The starting design is a 74-residue, three-helix minibinder modelled against the large ribosomal subunit protein bL25 from Puniceicoccales.

Target sequence: MSEHILSVSTREGQGRGFARRLRAQGSIPAVIYGKSGSNKLAVTEKDFLLLMREIGGSATIVTLENDKGGKTTTLIQAVQRNPRTDRFEHIDFLEVSANQTITAHIPVHTHGEAKGVKTGGGSLEISLHEVEVSCLPKDLPEQIDLDVSGLDIGNTIHVAGLPEIKGVTYQGDPETVVVICNAPMAEEATDSAEGEETAEGEKPGEEA

Starting sequence: PEWRREYERMLRELLEHAREFFEDYDEERAFRYYRRFYRRLVRRARTEDEFWEAFQELLRLFIEYRREILRRQQ

Predicted complex (target, then binder):
Amino acid sequence: MSEHILSVSTREGQGRGFARRLRAQGSIPAVIYGKSGSNKLAVTEKDFLLLMREIGGSATIVTLENDKGGKTTTLIQAVQRNPRTDRFEHIDFLEVSANQTITAHIPVHTHGEAKGVKTGGGSLEISLHEVEVSCLPKDLPEQIDLDVSGLDIGNTIHVAGLPEIKGVTYQGDPETVVVICNAPMAEEATDSAEGEETAEGEKPGEEA
Amino acid sequence: PEWRREYERMLRELLEHAREFFEDYDEERAFRYYRRFYRRLVRRARTEDEFWEAFQELLRLFIEYRREILRRQQ
Repeated sequence: MSEHILSVSTREGQGRGFARRLRAQGSIPAVIYGKSGSNKLAVTEKDFLLLMREIGGSATIVTLENDKGGKTTTLIQAVQRNPRTDRFEHIDFLEVSANQTITAHIPVHTHGEAKGVKTGGGSLEISLHEVEVSCLPKDLPEQIDLDVSGLDIGNTIHVAGLPEIKGVTYQGDPETVVVICNAPMAEEATDSAEGEETAEGEKPGEEA
Repeated sequence: PEWRREYERMLRELLEHAREFFEDYDEERAFRYYRRFYRRLVRRARTEDEFWEAFQELLRLFIEYRREILRRQQ
């Protein structure tokens, strides 16, 4: 397991005006939350961009190195982006310890091409892009890899069908749909025996 | 235990940082709104680990609140 390290600095300033100035200077305002309270940090946009490219996601254990020499093991809890510019607005870090269970949202990545898509003309719909897991920091997966190659039209994969990972417990309702292979749009609807109930534009969460 | 007495301070710190996202953030209104959720979560906690889990849940809910408000302002 490679260690991800990010340089941070403690900031004295706070508030909207300070945060806008900080972003204009090429840094991102951040906060670390720990058992004894919270601290305001700043991270250069360049350093964070490089980190995000390395880890490919947000729910990752990262060691923060303060410019005064301190190290803190954290989970990236949230990354806020500006929806207009896609630039980083704010980062939340959660202090973690090796012996404490954490809860994190882990991205689901599908691989393979569903049979229903490849041969049946259907489409794969990802209903749940992230799943909530509980685990020790050392066991935290960076992503959940879900093989969809065996999925045919009308089939679904629920949270209960996600791969088992040692030390990781999936949270939430095991009946929640993660992916579904939908039938083709109307141009294939002449096989109406299967499509009689598929009318309209409503996506059927209730049929899972 | 001592962590029960710290919960309102931790909630206020969490809400204070929201000012970096919003122009017209009413921190006191947000505090009163989220205080009930945080109290319920902390009351169920019997150990420091359960308290920490409750805080993580509140942090997640608070982050979602920030995202929703940010969406409405844009």

Binder helices 1 and 3 lie across the target's strands. From helix 1, Leu14 and His17 meet target Tyr33, while Glu20 and Glu23 pair with target arginines. From helix 3, Trp52, Phe55, Leu59 and Ile63 cover a surface that includes target Tyr33, Gln77 and Leu94. All structures and binding effects described here are computed, and only experiments could confirm them.

## Mutant 1

E57A raises predicted affinity. Position 57, in binder helix 3, has no lasting contact with the target before or after. Alanine may favor the helix, but the contacts offer no explanation. This mutant becomes the working design.

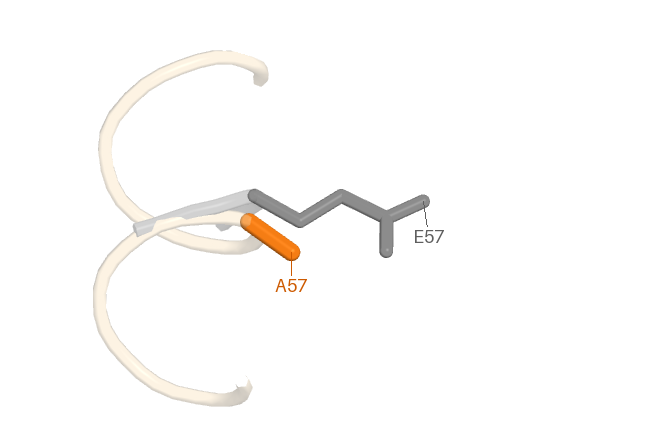
Close-up of E57A with the old side chain gray and the new one orange; target residues, blue in these close-ups, are too distant to appear here. Here and below, any dashes link polar atoms that lie close in one sampled model; only those that persist from model to model count as bonds in the text.

## Mutant 2

With E13Y+L59F+L70H, predicted affinity is much lower, and no reliable binding arrangement emerges. Binder Glu13 had hydrogen-bonded to target Ser38, Leu59 had rested against target Tyr33 and Gln77, and Leu70 had grazed target Gln80. A rigid ring at 59 may crowd the interface, though any of the swaps could be responsible.

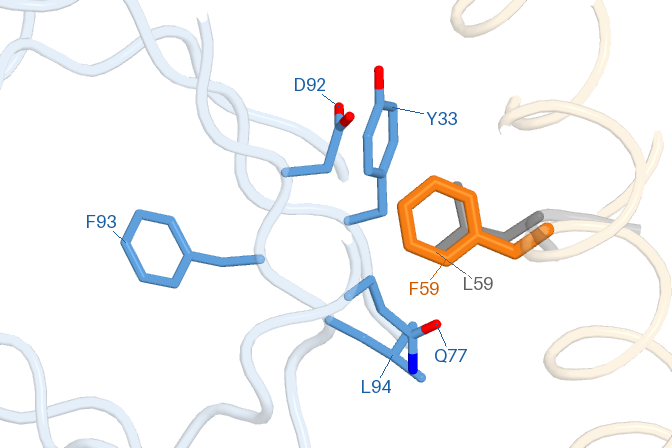
L59F beside target Tyr33, Gln77 and Leu94.

## Mutant 3

Y33R+D49Q+W52F gives higher predicted affinity. The binder's Trp52 lay against target Tyr33, Gly34, Lys35 and Leu94; the smaller Phe52 keeps Leu94 and meets Gln100 and Ile102, plausibly a better hydrophobic fit. Binder position 49 trades a hydrogen bond to target Gln100 for one to the Thr101 backbone, and position 33, in helix 2, lets go of target Pro204.

The binder also shifts. Its Tyr7 bonds to target Gln100 and Met10 reaches Gly34 and Lys35, while hydrogen bonds to target Ser36 and Ser38 disappear. The swaps cannot be credited separately, and all three carry forward.

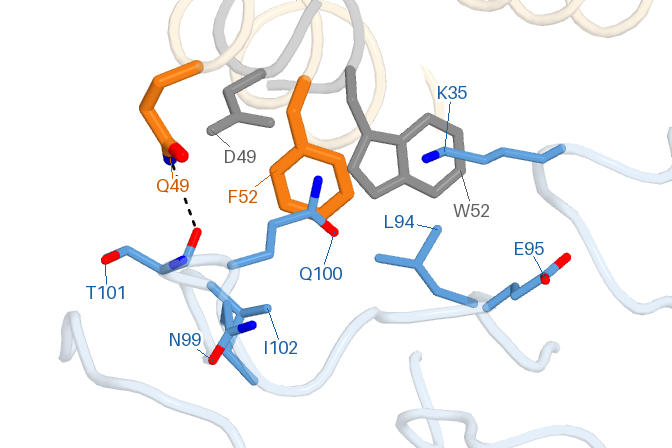
W52F and D49Q near target Leu94, Gln100, Thr101 and Ile102.

## Mutant 4

Predicted affinity rises with R39D+E53D. Binder position 39, in helix 2, stays clear of the target, and Asp53 in helix 3 adds only a glancing touch on target Thr101. So little contact does not account for the gain. Both swaps join the working design.

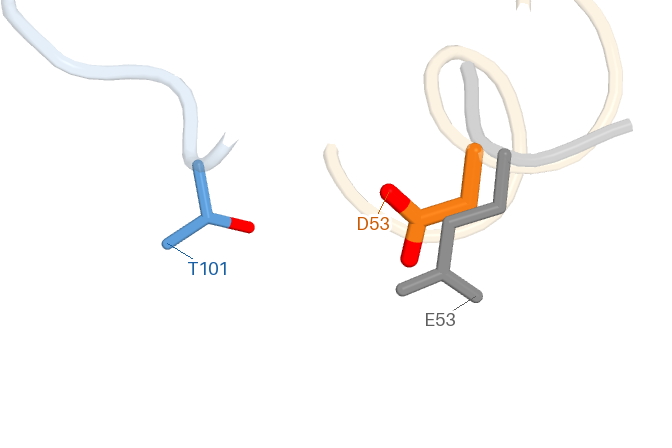
E53D next to target Thr101.

## Mutant 5

E6S+R9I+E13S lowers predicted affinity sharply. In binder helix 1, Arg9 had hydrogen-bonded to the backbone of target Lys35, which an isoleucine side chain cannot do. Ser6 lies closer against Lys35, and position 13 still only skims target Gly37 and Ser38. Salt bridges form to target Arg11 and Arg16, but binder Tyr25 leaves Arg16. The lost bond and the removal of three helix-friendly residues may both matter.

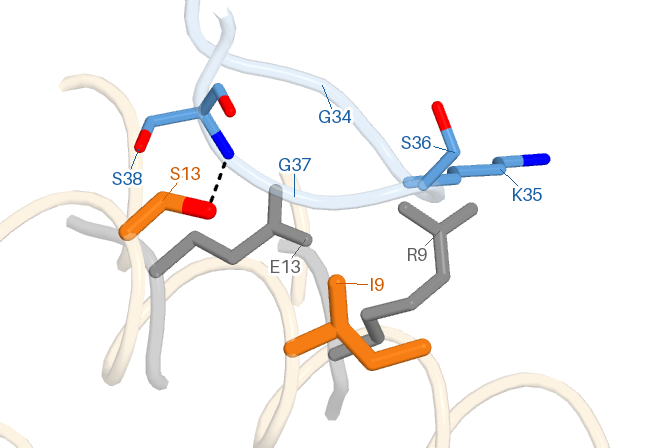
E13S and R9I along target Gly34 to Ser38, with the old binder laid onto the new pose.

## Mutant 6

For R9L+L59V+R60Y+R67K, predicted affinity is far lower. Binder Leu59 spanned target Tyr33, Gln77 and Leu94, whereas the shorter valine reaches only Tyr33. Tyr60 keeps a hydrogen bond to the target Thr103 backbone but lacks the charge for arginine's salt bridge with Glu132. Leu9 drops the bond to target Lys35, and position 67 remains marginal. Thinner packing and lost polar links probably add up.

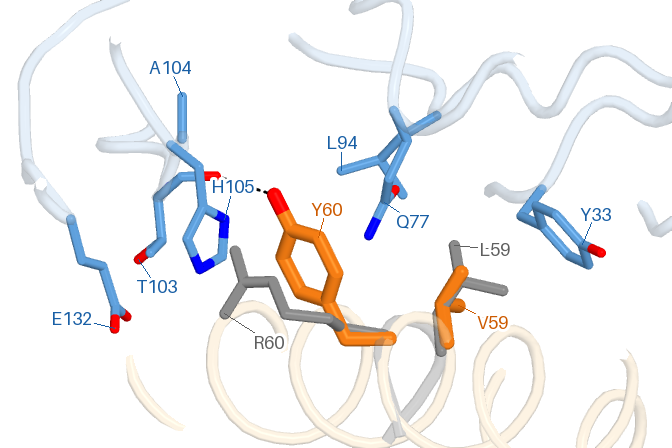
R60Y and L59V among target Tyr33, Gln77, Leu94, Thr103 and Glu132.

## Mutant 7

M10D+E13H+H17Y+R60L produces a large fall in predicted affinity. The binder shifts, with Asp10 and His13 bonding to target Ser38 and Tyr17 reaching target Arg11, Pro29, Val31 and His90. However, position 10 leaves target Gly34 and Lys35, and Leu60 lies against Gln77 without arginine's links to Thr103 and Glu132. The new helix 1 contacts apparently fail to repay the losses.

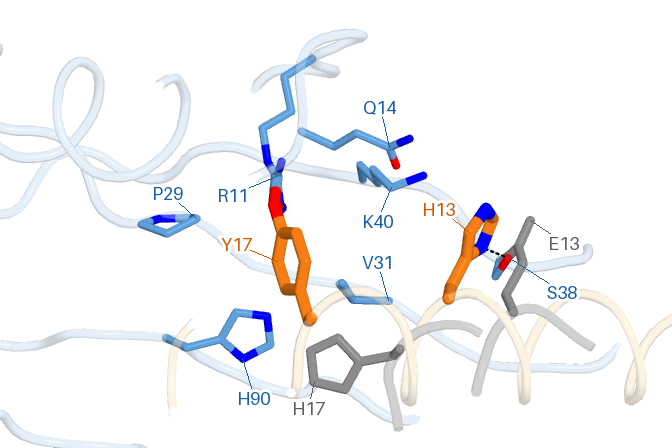
H17Y and E13H near target Arg11, Val31, Ser38 and His90, with the old binder laid onto the new pose.

## Mutant 8

E6Q+D39R leaves predicted affinity essentially unchanged. Binder Gln6 makes fuller contact with target Lys35, and the restored Arg39 stays away from the interface. Unless the effects cancel, neither charge matters much. The working design stays as it is.

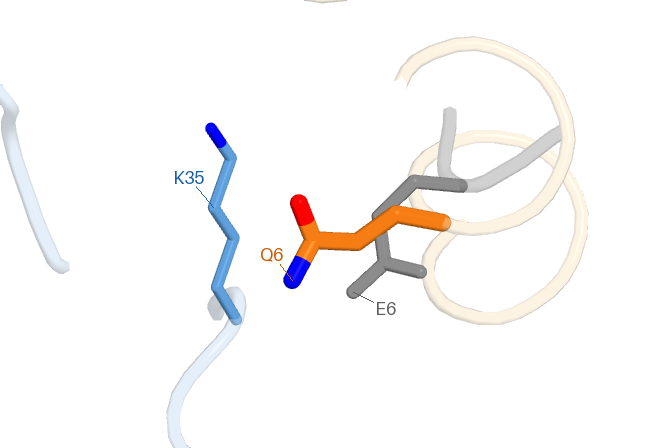
E6Q beside target Lys35.

## Mutant 9

Predicted affinity is higher with R4L+Y7F+R35E+I69V. Lacking a hydroxyl, binder Phe7 gives up tyrosine's hydrogen bond to target Gln100 and merely brushes it, so that bond seems dispensable. Binder positions 4, 35 and 69 have no persistent target contact in either form. The interface leaves the improvement unexplained, and all four swaps are kept.

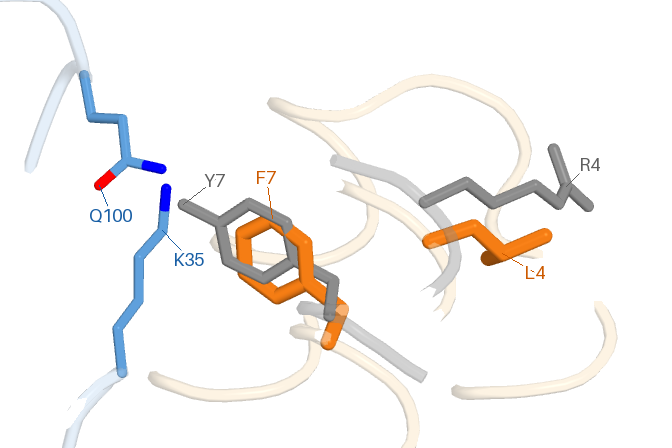
Y7F and R4L, with target Lys35 and Gln100.

## Mutant 10

Q56I+L59H+Q74L brings much lower predicted affinity, with no dependable placement on the target. Binder Gln56 had lain against target Leu94 and Thr103 and bonded to the Thr103 backbone, a role isoleucine cannot fill. His59 puts a polar ring where leucine met target Tyr33, Gln77 and Leu94. Both are plausible causes, although the swap at Gln74, which touched target Pro83, may contribute.

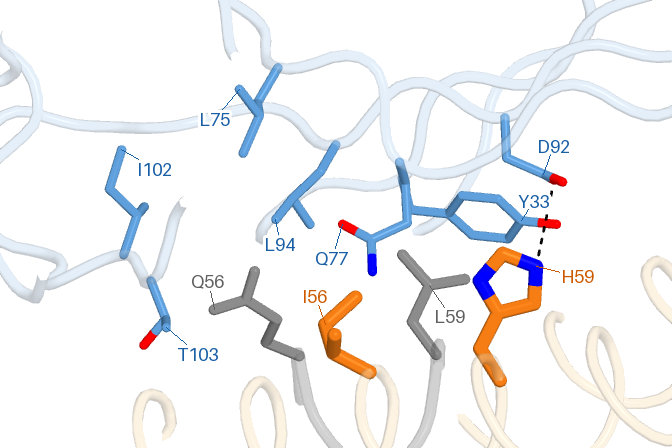
Q56I and L59H facing target Tyr33, Gln77, Leu94 and Thr103.

## Mutant 11

D24R+F52L cuts predicted affinity steeply. Binder Asp24 formed a salt bridge with target Arg16; the like-charged Arg24 lies against Gln14 and Gly15 instead. Binder Leu52 retains target Gln100 but loses Leu94 and Ile102, and Gln49 loosens against Thr101. Charge reversal and an underfilled hydrophobic patch could each be costly.

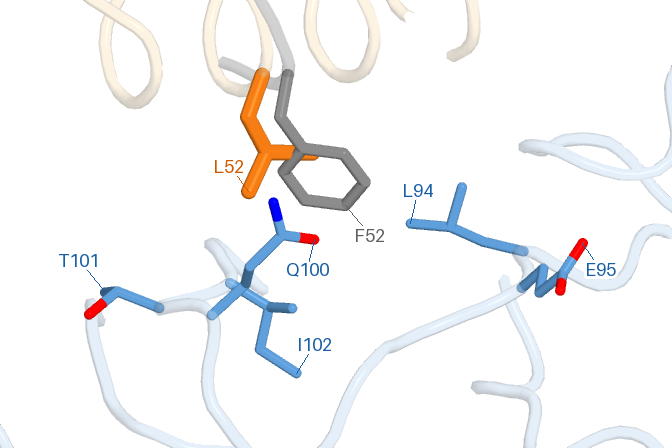
F52L beside target Leu94, Gln100 and Ile102.

## Mutant 12

With Q49L+D53E+Q56H, predicted affinity drops greatly and the binder's position becomes uncertain. Its Gln49 and Gln56 had hydrogen-bonded to the backbone of target Thr101 and Thr103, respectively. Leucine cannot do this, and histidine has a different reach. Position 53 only grazed Thr101 and held glutamate in earlier working designs, making the glutamine swaps the likelier culprits.

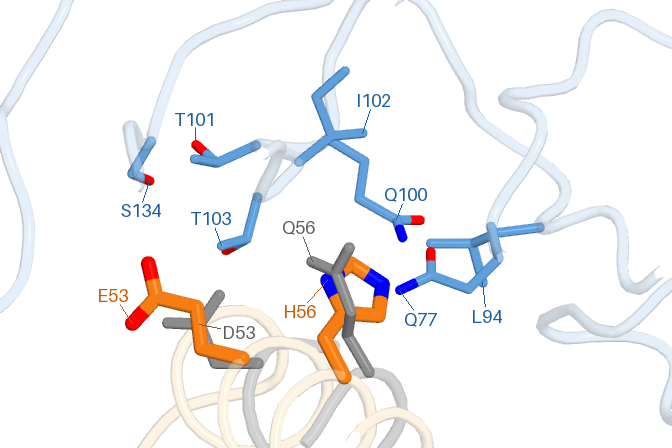
Q56H and D53E near target Leu94, Thr101 and Thr103.

## Mutant 13

R46H+F52W+D53N has lower predicted affinity. Binder Trp52 keeps target Leu94 and Gln100 and bonds to the Thr101 backbone, but misses Ile102. Meanwhile, binder Gln49 loses Thr101 and Arg60 loses its bond to Thr103, although Glu20 gains a salt bridge with target Lys40. Neither His46, in a binder loop, nor Asn53 holds a target contact. The bulkier ring may displace useful neighbors.

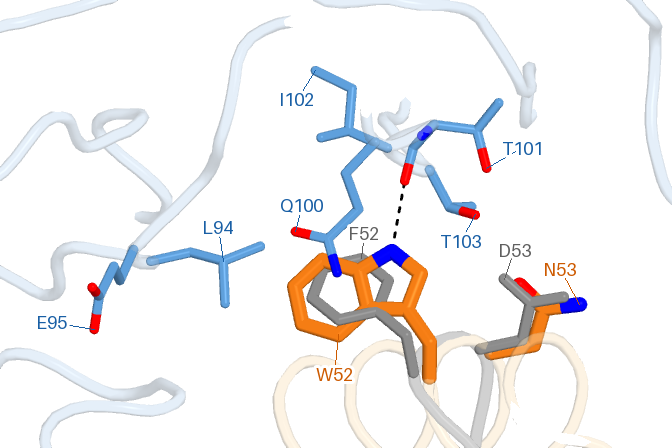
F52W and D53N alongside target Leu94 and Gln100 to Thr103.

## Mutant 14

Predicted affinity is far lower for M10I+R60Q+I63L+L70Y. Binder Gln60, shorter and neutral, only skims target Thr103 and Glu132, where arginine made a hydrogen bond and a salt bridge. Leu63 loses target Ala78, Ile10 moves from target Gly34 and Lys35 to Gly37, and His17 leaves target Tyr33. Binder Tyr70 gains target Gln80, Pro83 and Glu89, apparently too little compensation. Every mutant replacing Arg60 fares badly, though none isolates it.

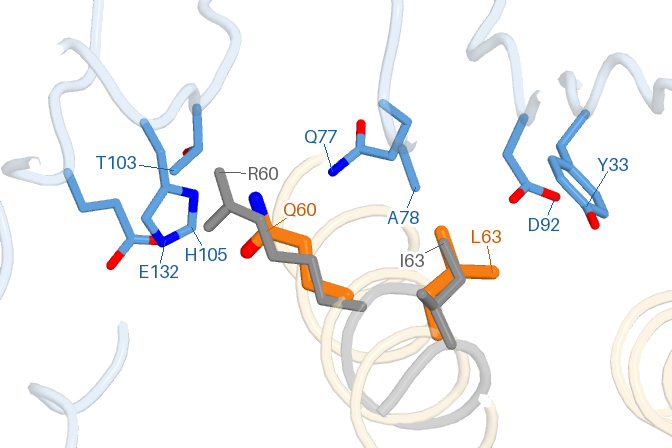
R60Q and I63L with target Gln77, Ala78, Asp92, Thr103 and Glu132.

## Mutant 15

A30L+L58A gives markedly lower predicted affinity. Neither binder position, in helices 2 and 3, contacts the target before or after. Yet binder His17 loses target Tyr33, and Tyr25 loses target Arg16. Altered packing within the bundle may reposition helix 1.

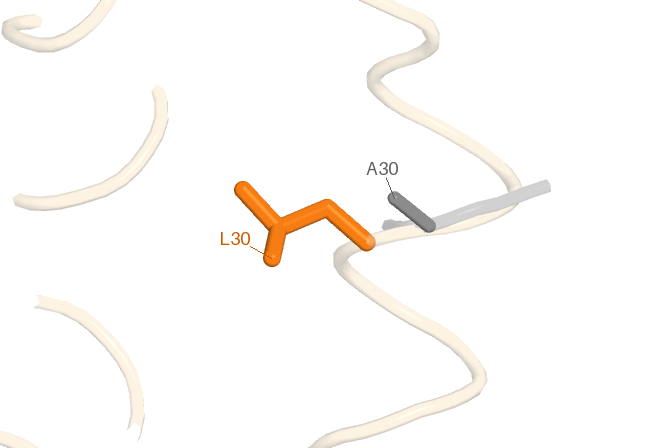
A30L, with no target residue near enough to be drawn.

## The design and its target

Mutant 9 is the best design overall, with predicted affinity far above the start and a confidently modelled interface. It carries R4L+Y7F+Y33R+R35E+R39D+D49Q+W52F+E53D+E57A+I69V.

Final sequence: PEWLREFERMLRELLEHAREFFEDYDEERAFRRYERFYDRLVRRARTEQEFFDAFQALLRLFIEYRREVLRRQQ

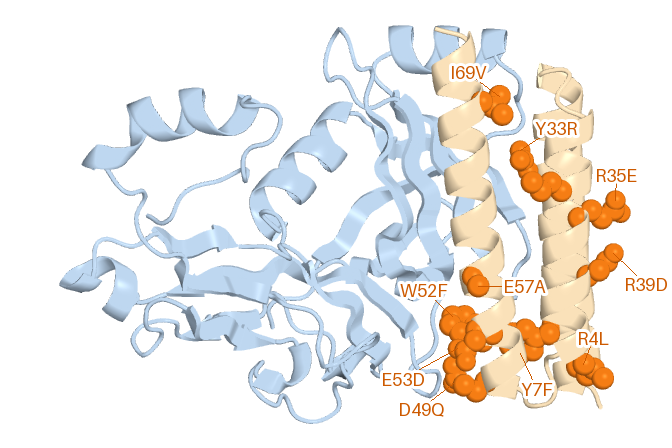
The final complex, with the target pale blue, the binder pale orange and side chains that differ from the start as orange spheres.

The predictions favor a hydrophobic stripe on binder helix 3: Phe52 against target Leu94 and Ile102, Phe55 and Leu59 against Tyr33 and Leu94, and Ile63 against Gln77 and Ala78. Long polar side chains flank it. Binder Gln49, Gln56 and Arg60 bond to the target backbone at Thr101 and Thr103, while Arg60 and Arg66 pair with target Glu132 and Asp92. On helix 1, the favored arrangement places Met10 against target Gly34 and Lys35, Leu14 and His17 against target Tyr33, and acidic Asp24 with Tyr25 at target Arg16.

Although drawn from combined swaps, the predictions argue against resizing binder residues 52 or 59, replacing the glutamines at 49 and 56, removing the positive charge at 60 or adding one at 24. They also favor preserving Ala30 and Leu58, which probably support the interface from within the bundle.